# Substitutions in a minibinder against a leucine-rich repeat protein

The target is a leucine-rich repeat domain-containing protein from Leyella stercorea.

Target sequence: MFNKDKTTLIAYISKEKNYIIPNSVTNIGDGAFWDCESLTSINIPDGVTNIGNGAFLGCKLLTNINIPDGVTNIGNAAFCGCESLTSINIPNSVTAIGNWAFEECKNLPSKTKSDIINRFGKEAFDS

Starting binder sequence: EKTRRFTFDVNKESSSSVDDNVPVVTLKRYGKVYAVTFSDGSLLIFRENGQGFYTAADGTEQAVELTQDPDDESIYSFTVDD

Structure prediction before any mutation:
Amino acid sequence: MFNKDKTTLIAYISKEKNYIIPNSVTNIGDGAFWDCESLTSINIPDGVTNIGNGAFLGCKLLTNINIPDGVTNIGNAAFCGCESLTSINIPNSVTAIGNWAFEECKNLPSKTKSDIINRFGKEAFDS
Amino acid sequence: EKTRRFTFDVNKESSSSVDDNVPVVTLKRYGKVYAVTFSDGSLLIFRENGQGFYTAADGTEQAVELTQDPDDESIYSFTVDD
């Protein structure tokens, strides 16, 4: 489901393991992939600047994700419950990460968690 | 320019607001974080400590503070400004 000009992905309804987001998308909406329990991987288009609150909340099978260089904001709880996530690279363009963005990311390496905490503070994880 | 009050039980899929009946459609828990959709298409993401973020159906966001019922800790309420 998209907004009128297809620049915002509002909701992903299909339950496939892989989904290709159209290149027109610049905003991954709040809760867009909420509880997409079958999603194992996804490519975020290079034009995306915002990953909304809870955008990938509960994507328990997602193993990795690449955040493109244009992203400036990662919302509250954006990857909360991504319990299979083992790697994420957060580009220097990101200036804000929301509260609990990586809470329940049980398989993130401790070095990755430390790097995120050093850049953005511990609020990205539970306190 | 109106405020709306939501009241819901994290153990039940039904809830109502003080101003109208906006039941819970989906509620899921991820550790200490809850995600809730309401019948009006809105989304609430909140933590047990009362910090919440509300997204209206039109995508408008606001931070909210949730309070627990003193007699039943599973019942939360919050208000939003339209």

All structures and outcomes here are computed predictions, not experimental measurements.

## Trial 1: T26K

The binder substitution T26K increases predicted affinity. On strand 2, threonine rests against target W34. Lysine keeps that contact and also forms a salt bridge with target D35, so the gain probably comes from a side chain long enough to lie along the ring and bring a positive charge to the neighboring acid. This design becomes the parent, the best so far, on which further substitutions are made and judged.

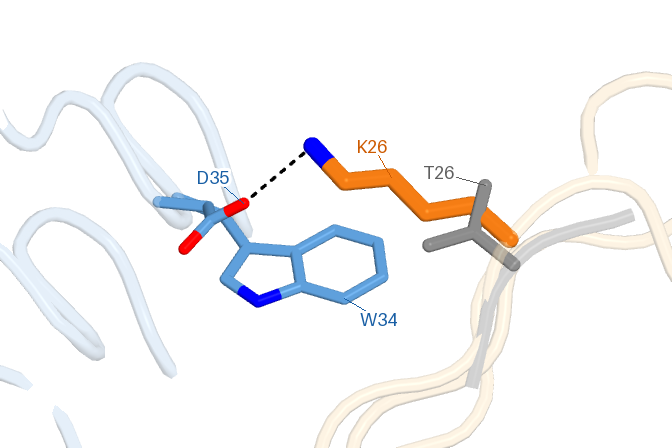
T26K beside target W34 and D35, with the old side chain in gray, the new one in orange and target residues in blue. Dashes in these pictures mark polar contacts in a single prediction; a bond that most other predictions lack is treated as absent in the text.

## Trial 2: I45L

With I45L, on strand 4, predicted affinity is about the same. Isoleucine touches target N53 and L57, whereas leucine meets target N76, A77 and W100. The two hydrophobic isomers seem to trade one patch for a comparable one, and the parent keeps I45.

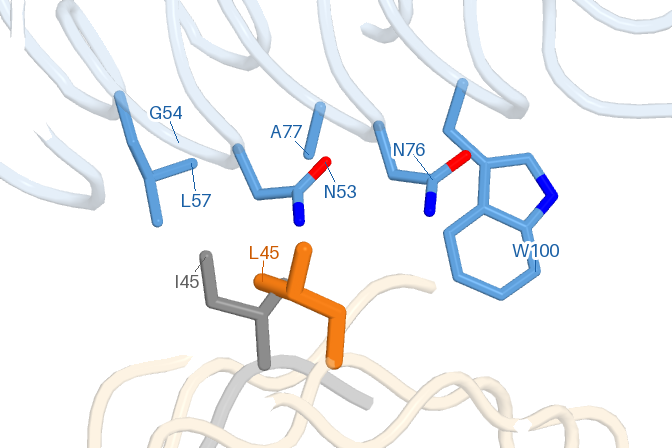
I45L among target N53, L57, N76, A77 and W100.

## Trial 3: V33K

V33K makes a far poorer predicted binder and is dropped. Valine, on strand 3, sits against target C80 and W100. Lysine gains a salt bridge to target D126 but leaves C80, and binder R47 loses its bridge to target E103. A new charge pair apparently cannot repay the loss of compact nonpolar packing and an existing pair.

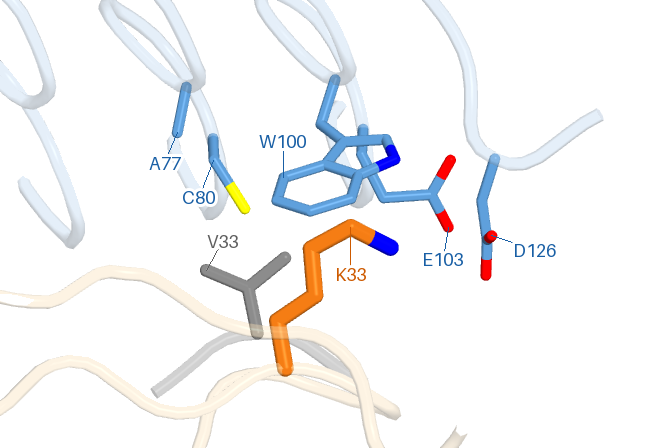
V33K with target C80, W100, E103 and D126.

## Trial 4: T3I, T37A, I45L, E61D

Combining T3I, T37A, I45L and E61D gives a design predicted to bind more tightly. Binder A37, on strand 3, settles against target W34, which threonine only grazed, and L45 again meets target N76, A77 and W100. On strand 6, E61 lay close to the like-charged target D30, while the shorter D61 hydrogen-bonds to target N53, possibly easing repulsion. Position 3 makes no lasting target contact.

No single substitution can be credited, although I45L alone made little difference. All four join T26K in the new parent.

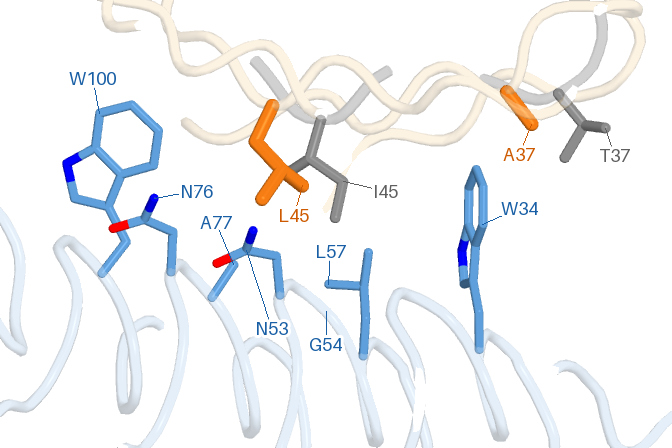
I45L and T37A with target W34, N53, L57, N76, A77 and W100.

## Trial 5: G31K, K32Q, A37V, F53Y

G31K, K32Q, A37V and F53Y together rank far lower than the parent. In the binder's loop, K31 gains a salt bridge to target E103 as Q32 gives up one to target D126. Binder V37 still touches target W34, and Y53, on strand 5, hydrogen-bonds to target N99, but L45 slips off target N76 and A77. That rearrangement may outweigh the new bonds, and the parent stands.

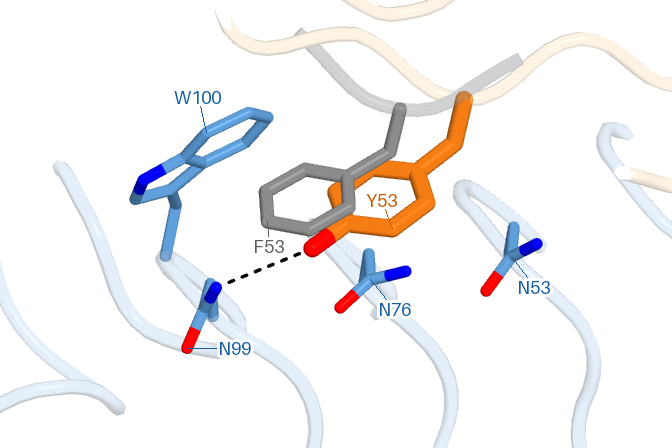
F53Y near target N76, N99 and W100.

## Trial 6: R47K

R47K leaves predicted affinity essentially unchanged and is not kept. Both side chains extend from strand 4 to lie against target W100 and pair with target D126, suggesting that either long, positive residue serves. Lysine's additional bridge to target E103 brings no evident benefit.

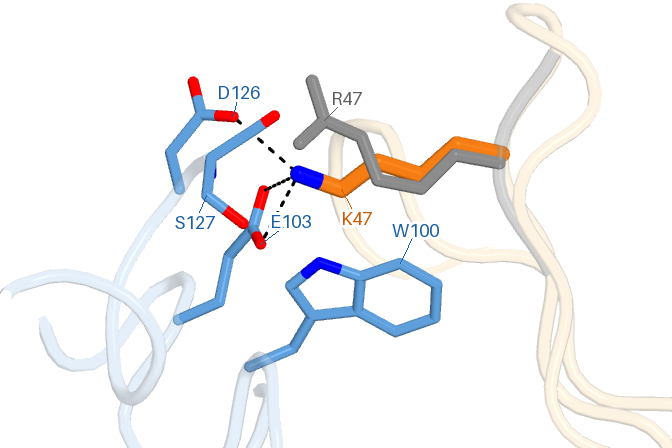
R47K with target W100, E103 and D126.

## Trial 7: L45D

Predicted affinity decreases sharply with L45D. Aspartate still touches target W100 but loses leucine's contacts with target N76 and A77. The likely cost is poorer packing together with a carboxylate partly removed from water without a positive partner. Leucine stays.

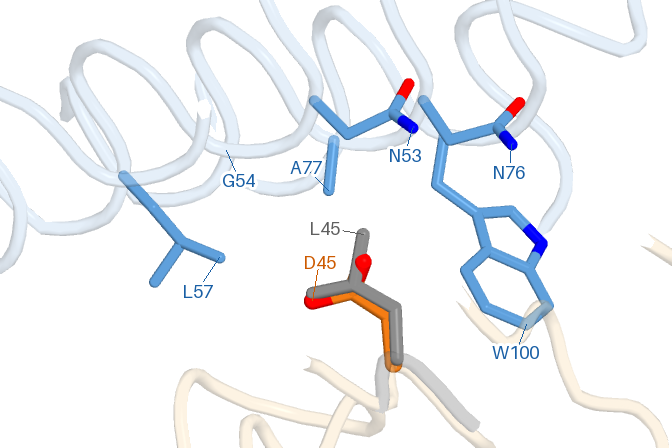
L45D beside target N76, A77 and W100.

## Trial 8: Y30D, L45F, R47L, Q51E

A design carrying Y30D, L45F, R47L and Q51E is predicted to bind much more weakly and is discarded. Binder Y30, on strand 2, hydrogen-bonds to target W34 and D35 and covers target L57 and G58; aspartate only skims the surface. Binder L47 cannot pair with target D126. Although F45 spreads over more of the target and E51 hydrogen-bonds to target S127, the lost interactions and added negative charge plausibly matter more at this acidic site.

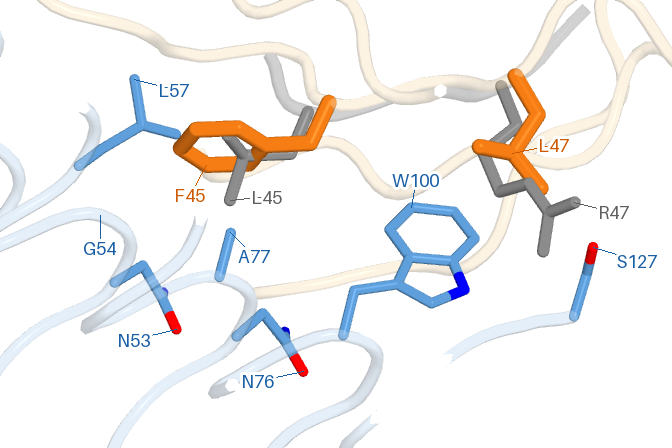
L45F and R47L with target N53, G54, L57, A77, W100 and S127.

## Trial 9: K26R, G31A, L45Y, D61Y

With K26R, G31A, L45Y and D61Y, predicted affinity is far lower, so the parent remains. Binder R26 preserves the bridge to target D35, and A31 touches target E104. However, Y45 leaves target N76, A77 and W100 for the patch around target L57, and binder positions 55 and 61 lose their hydrogen bonds to target N53, with Y61 bonding to target N76 instead. The tyrosines may be too bulky for the parent's arrangement.

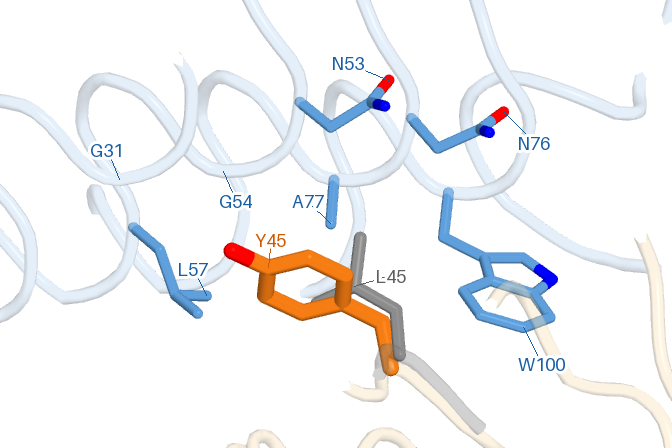
L45Y among target N53, G54, L57, N76, A77 and W100.

## Trial 10: D61Q

D61Q ranks lower, and aspartate is retained. Glutamine keeps the hydrogen bond to target N53 and adds one to target D30, but binder L45 loses contact with target W100. An extra hydrogen bond at one position may thus come at the expense of packing elsewhere.

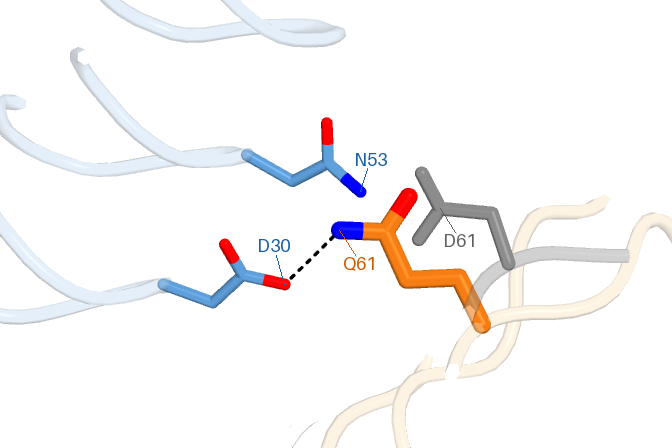
D61Q beside target D30 and N53.

## Trial 11: K26Y, V33I, A37K, R47K

The substitutions K26Y, V33I, A37K and R47K yield a poorer predicted binder, which is set aside. Binder Y26 replaces the salt bridge to target D35 with a hydrogen bond, while I33, K37 and K47 keep their predecessors' partners. Losing the charge at 26 is a plausible cause given trial 1, but the larger side chains at 33 and 37 could also contribute.

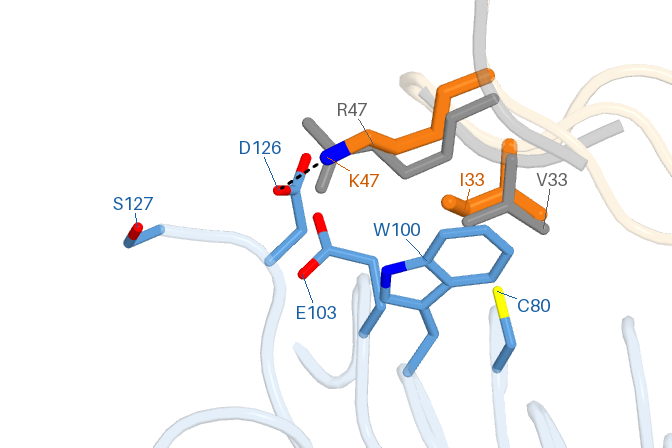
V33I and R47K with target C80, W100 and D126.

## Trial 12: K26M, K28I, L43F, F53T

After K26M, K28I, L43F and F53T, the design ranks far lower and is not pursued. It cannot be placed reliably on the target, so its contacts are unknown. In the parent, the strand 2 lysines pair with target D35, K28 also pairs with target E37, L43 touches target W34 and N53, and F53 lies against target N76, N99 and W100. Charge pairing and packing probably suffer together.

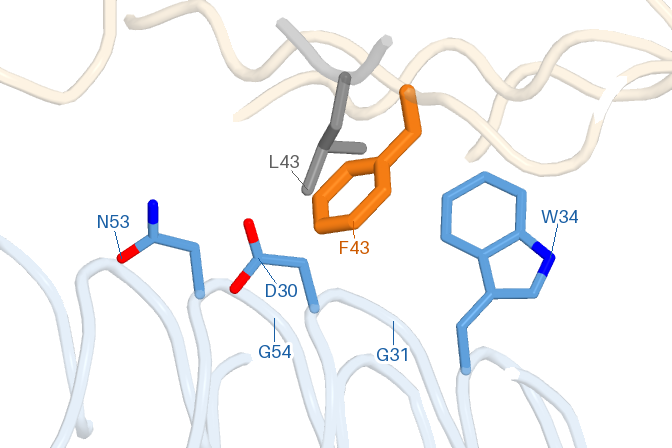
L43F with target D30, W34 and N53.

## Trial 13: Y30V, V33L, A37L, R47K

Y30V, V33L, A37L and R47K greatly decrease predicted affinity, and none is adopted. Binder V30 lacks tyrosine's hydrogen bonds to target W34 and D35, L33 loses target C80, and the unchanged K26 parts from target D35. Positions 37 and 47 keep their partners. Nonpolar contact at 30 seems a poor replacement for tyrosine's polar bonds, though its effect is not isolated.

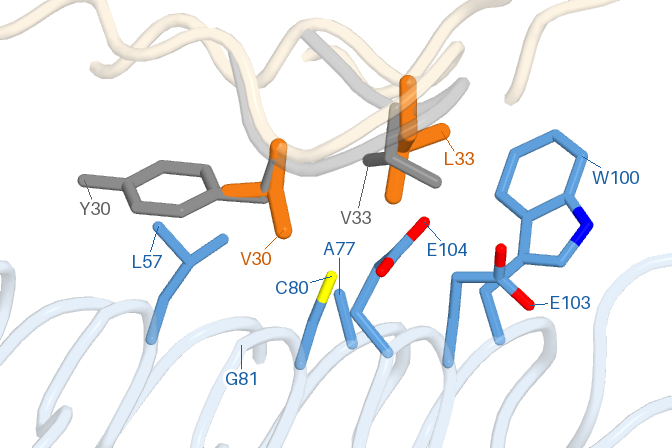
Y30V and V33L near target L57, C80, W100 and E104.

## Trial 14: K28R, Y30K, A35Q, L45W

The variant with K28R, Y30K, A35Q and L45W is a much poorer predicted binder, leaving the parent in place. No dependable bound structure is available to explain this. Crowding is one possibility, since the small binder A35 faces target W34 and tryptophan at 45 needs far more room than leucine.

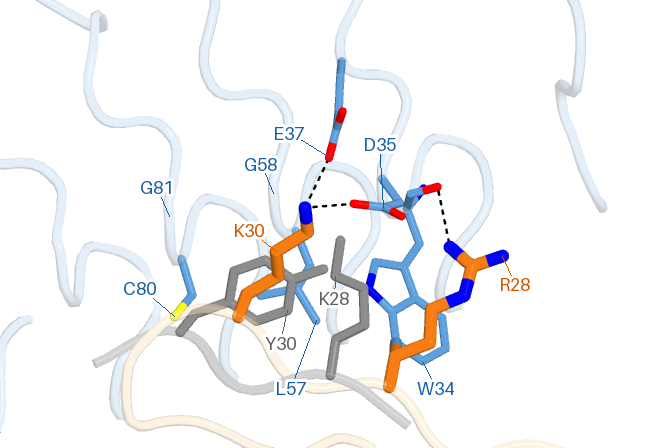
Y30K and K28R with target W34, D35, E37, L57 and G58.

## Trial 15: L43M

L43M ranks about level with the parent, which keeps leucine. Methionine at this strand 4 position holds on to target W34 but not target N53, suggesting that nonpolar contact with the ring is the more important role.

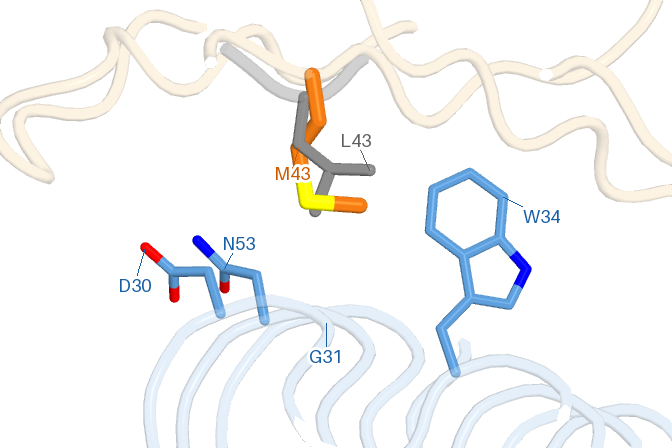
L43M beside target W34 and N53.

## Trial 16: K28E, K32R, L45R, F53L

Predicted affinity is much lower with K28E, K32R, L45R and F53L, and the set is rejected. Binder E28 trades salt bridges to target D35 and E37 for a like charge near D35. Both R45 and L53 lose target W100, as does binder Q51. Repulsion and lost packing probably overwhelm the bridge that R32 adds to target E103.

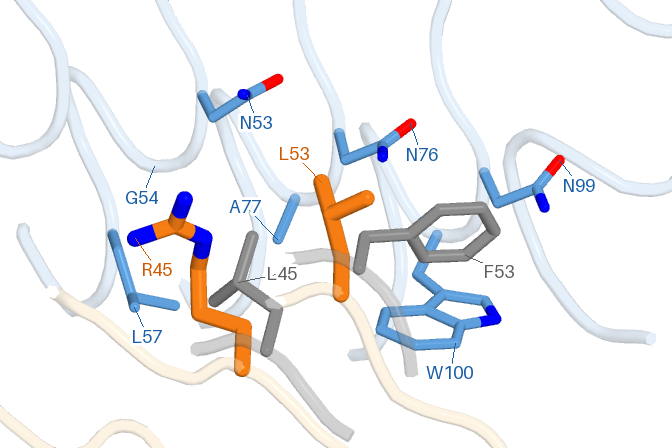
L45R and F53L among target N53, L57, N76, N99 and W100.

## Trial 17: K26H, G31F, A37M, R47L

Introducing K26H, G31F, A37M and R47L gives a design predicted to bind far more weakly, so the parent is unchanged. Binder H26 and L47 still touch target W34 and W100, respectively, but their bridges to target D35 and D126 are gone. Nonpolar contacts from F31 to target E104 and M37 to target W34 apparently do not compensate.

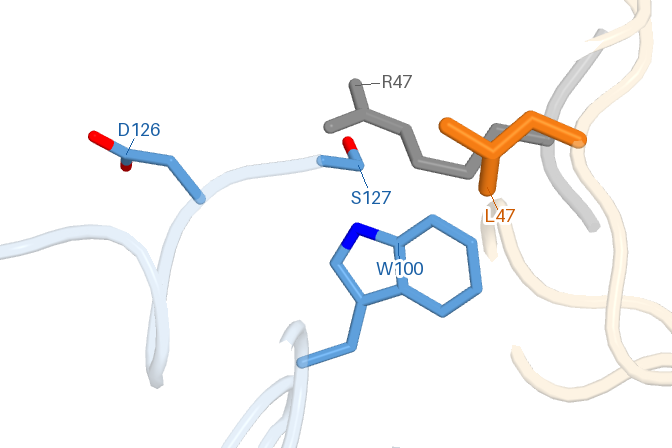
R47L with target W100, D126 and S127.

## Trial 18: K26Y, L45E, T55E, D61N

K26Y, L45E, T55E and D61N together rank far lower and are not carried forward. The modelled placement is too uncertain to assign contacts. The set removes the lysine paired with target D35, alters the residues bonded to target N53 and puts an acid at 45, which may repeat the problem of trial 7.

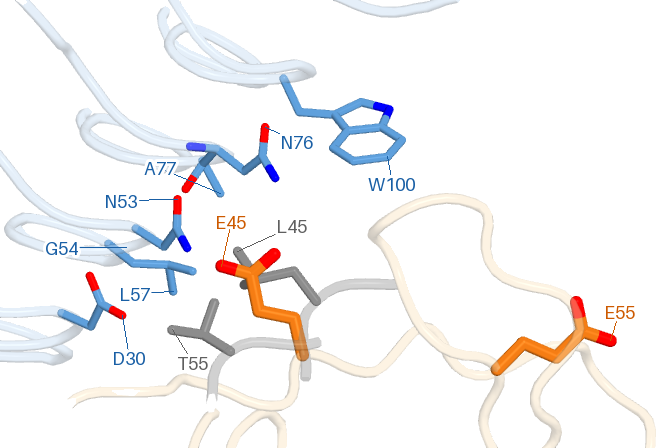
L45E and T55E with target D30, N53, N76, A77 and W100.

## The final design

The best design comes from trial 4 and carries T3I, T26K, T37A, I45L and E61D. Its predicted affinity is far higher than that of the starting binder, and its interface is modelled with confidence.

Final binder sequence: EKIRRFTFDVNKESSSSVDDNVPVVKLKRYGKVYAVAFSDGSLLLFRENGQGFYTAADGTDQAVELTQDPDDESIYSFTVDD

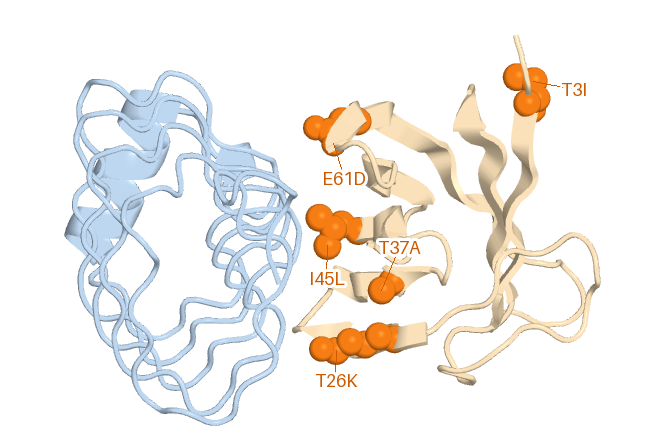
The final complex, with the target in pale blue, the binder in pale orange and side chains that differ from the start as orange spheres.

## What this target wants from a binder

The predictions favor nonpolar packing around target W34 and W100, bordered by positive side chains that reach the target's acids. Binder A35, A37 and L43 cover W34, with methionine tolerated at 43. Binder V33, L45 and F53 cover W100, and isoleucine ranks similarly at 45.

Among the charges, lysine at binder position 26 has the clearest support, pairing with target D35. Binder K28 reaches target D35 and E37, while K32 and either arginine or lysine at 47 reach target D126. The favored design also hydrogen-bonds through Y30 to target W34 and D35, and through T55 and D61 to target N53, with aspartate preferred over glutamine at 61.

The predictions most directly disfavor charge within the packed region, as in V33K and L45D. Combined substitutions also suggest avoiding acids near the target's acids, bulky aromatics at 45, and the loss of Y30, F53 or the existing salt bridges.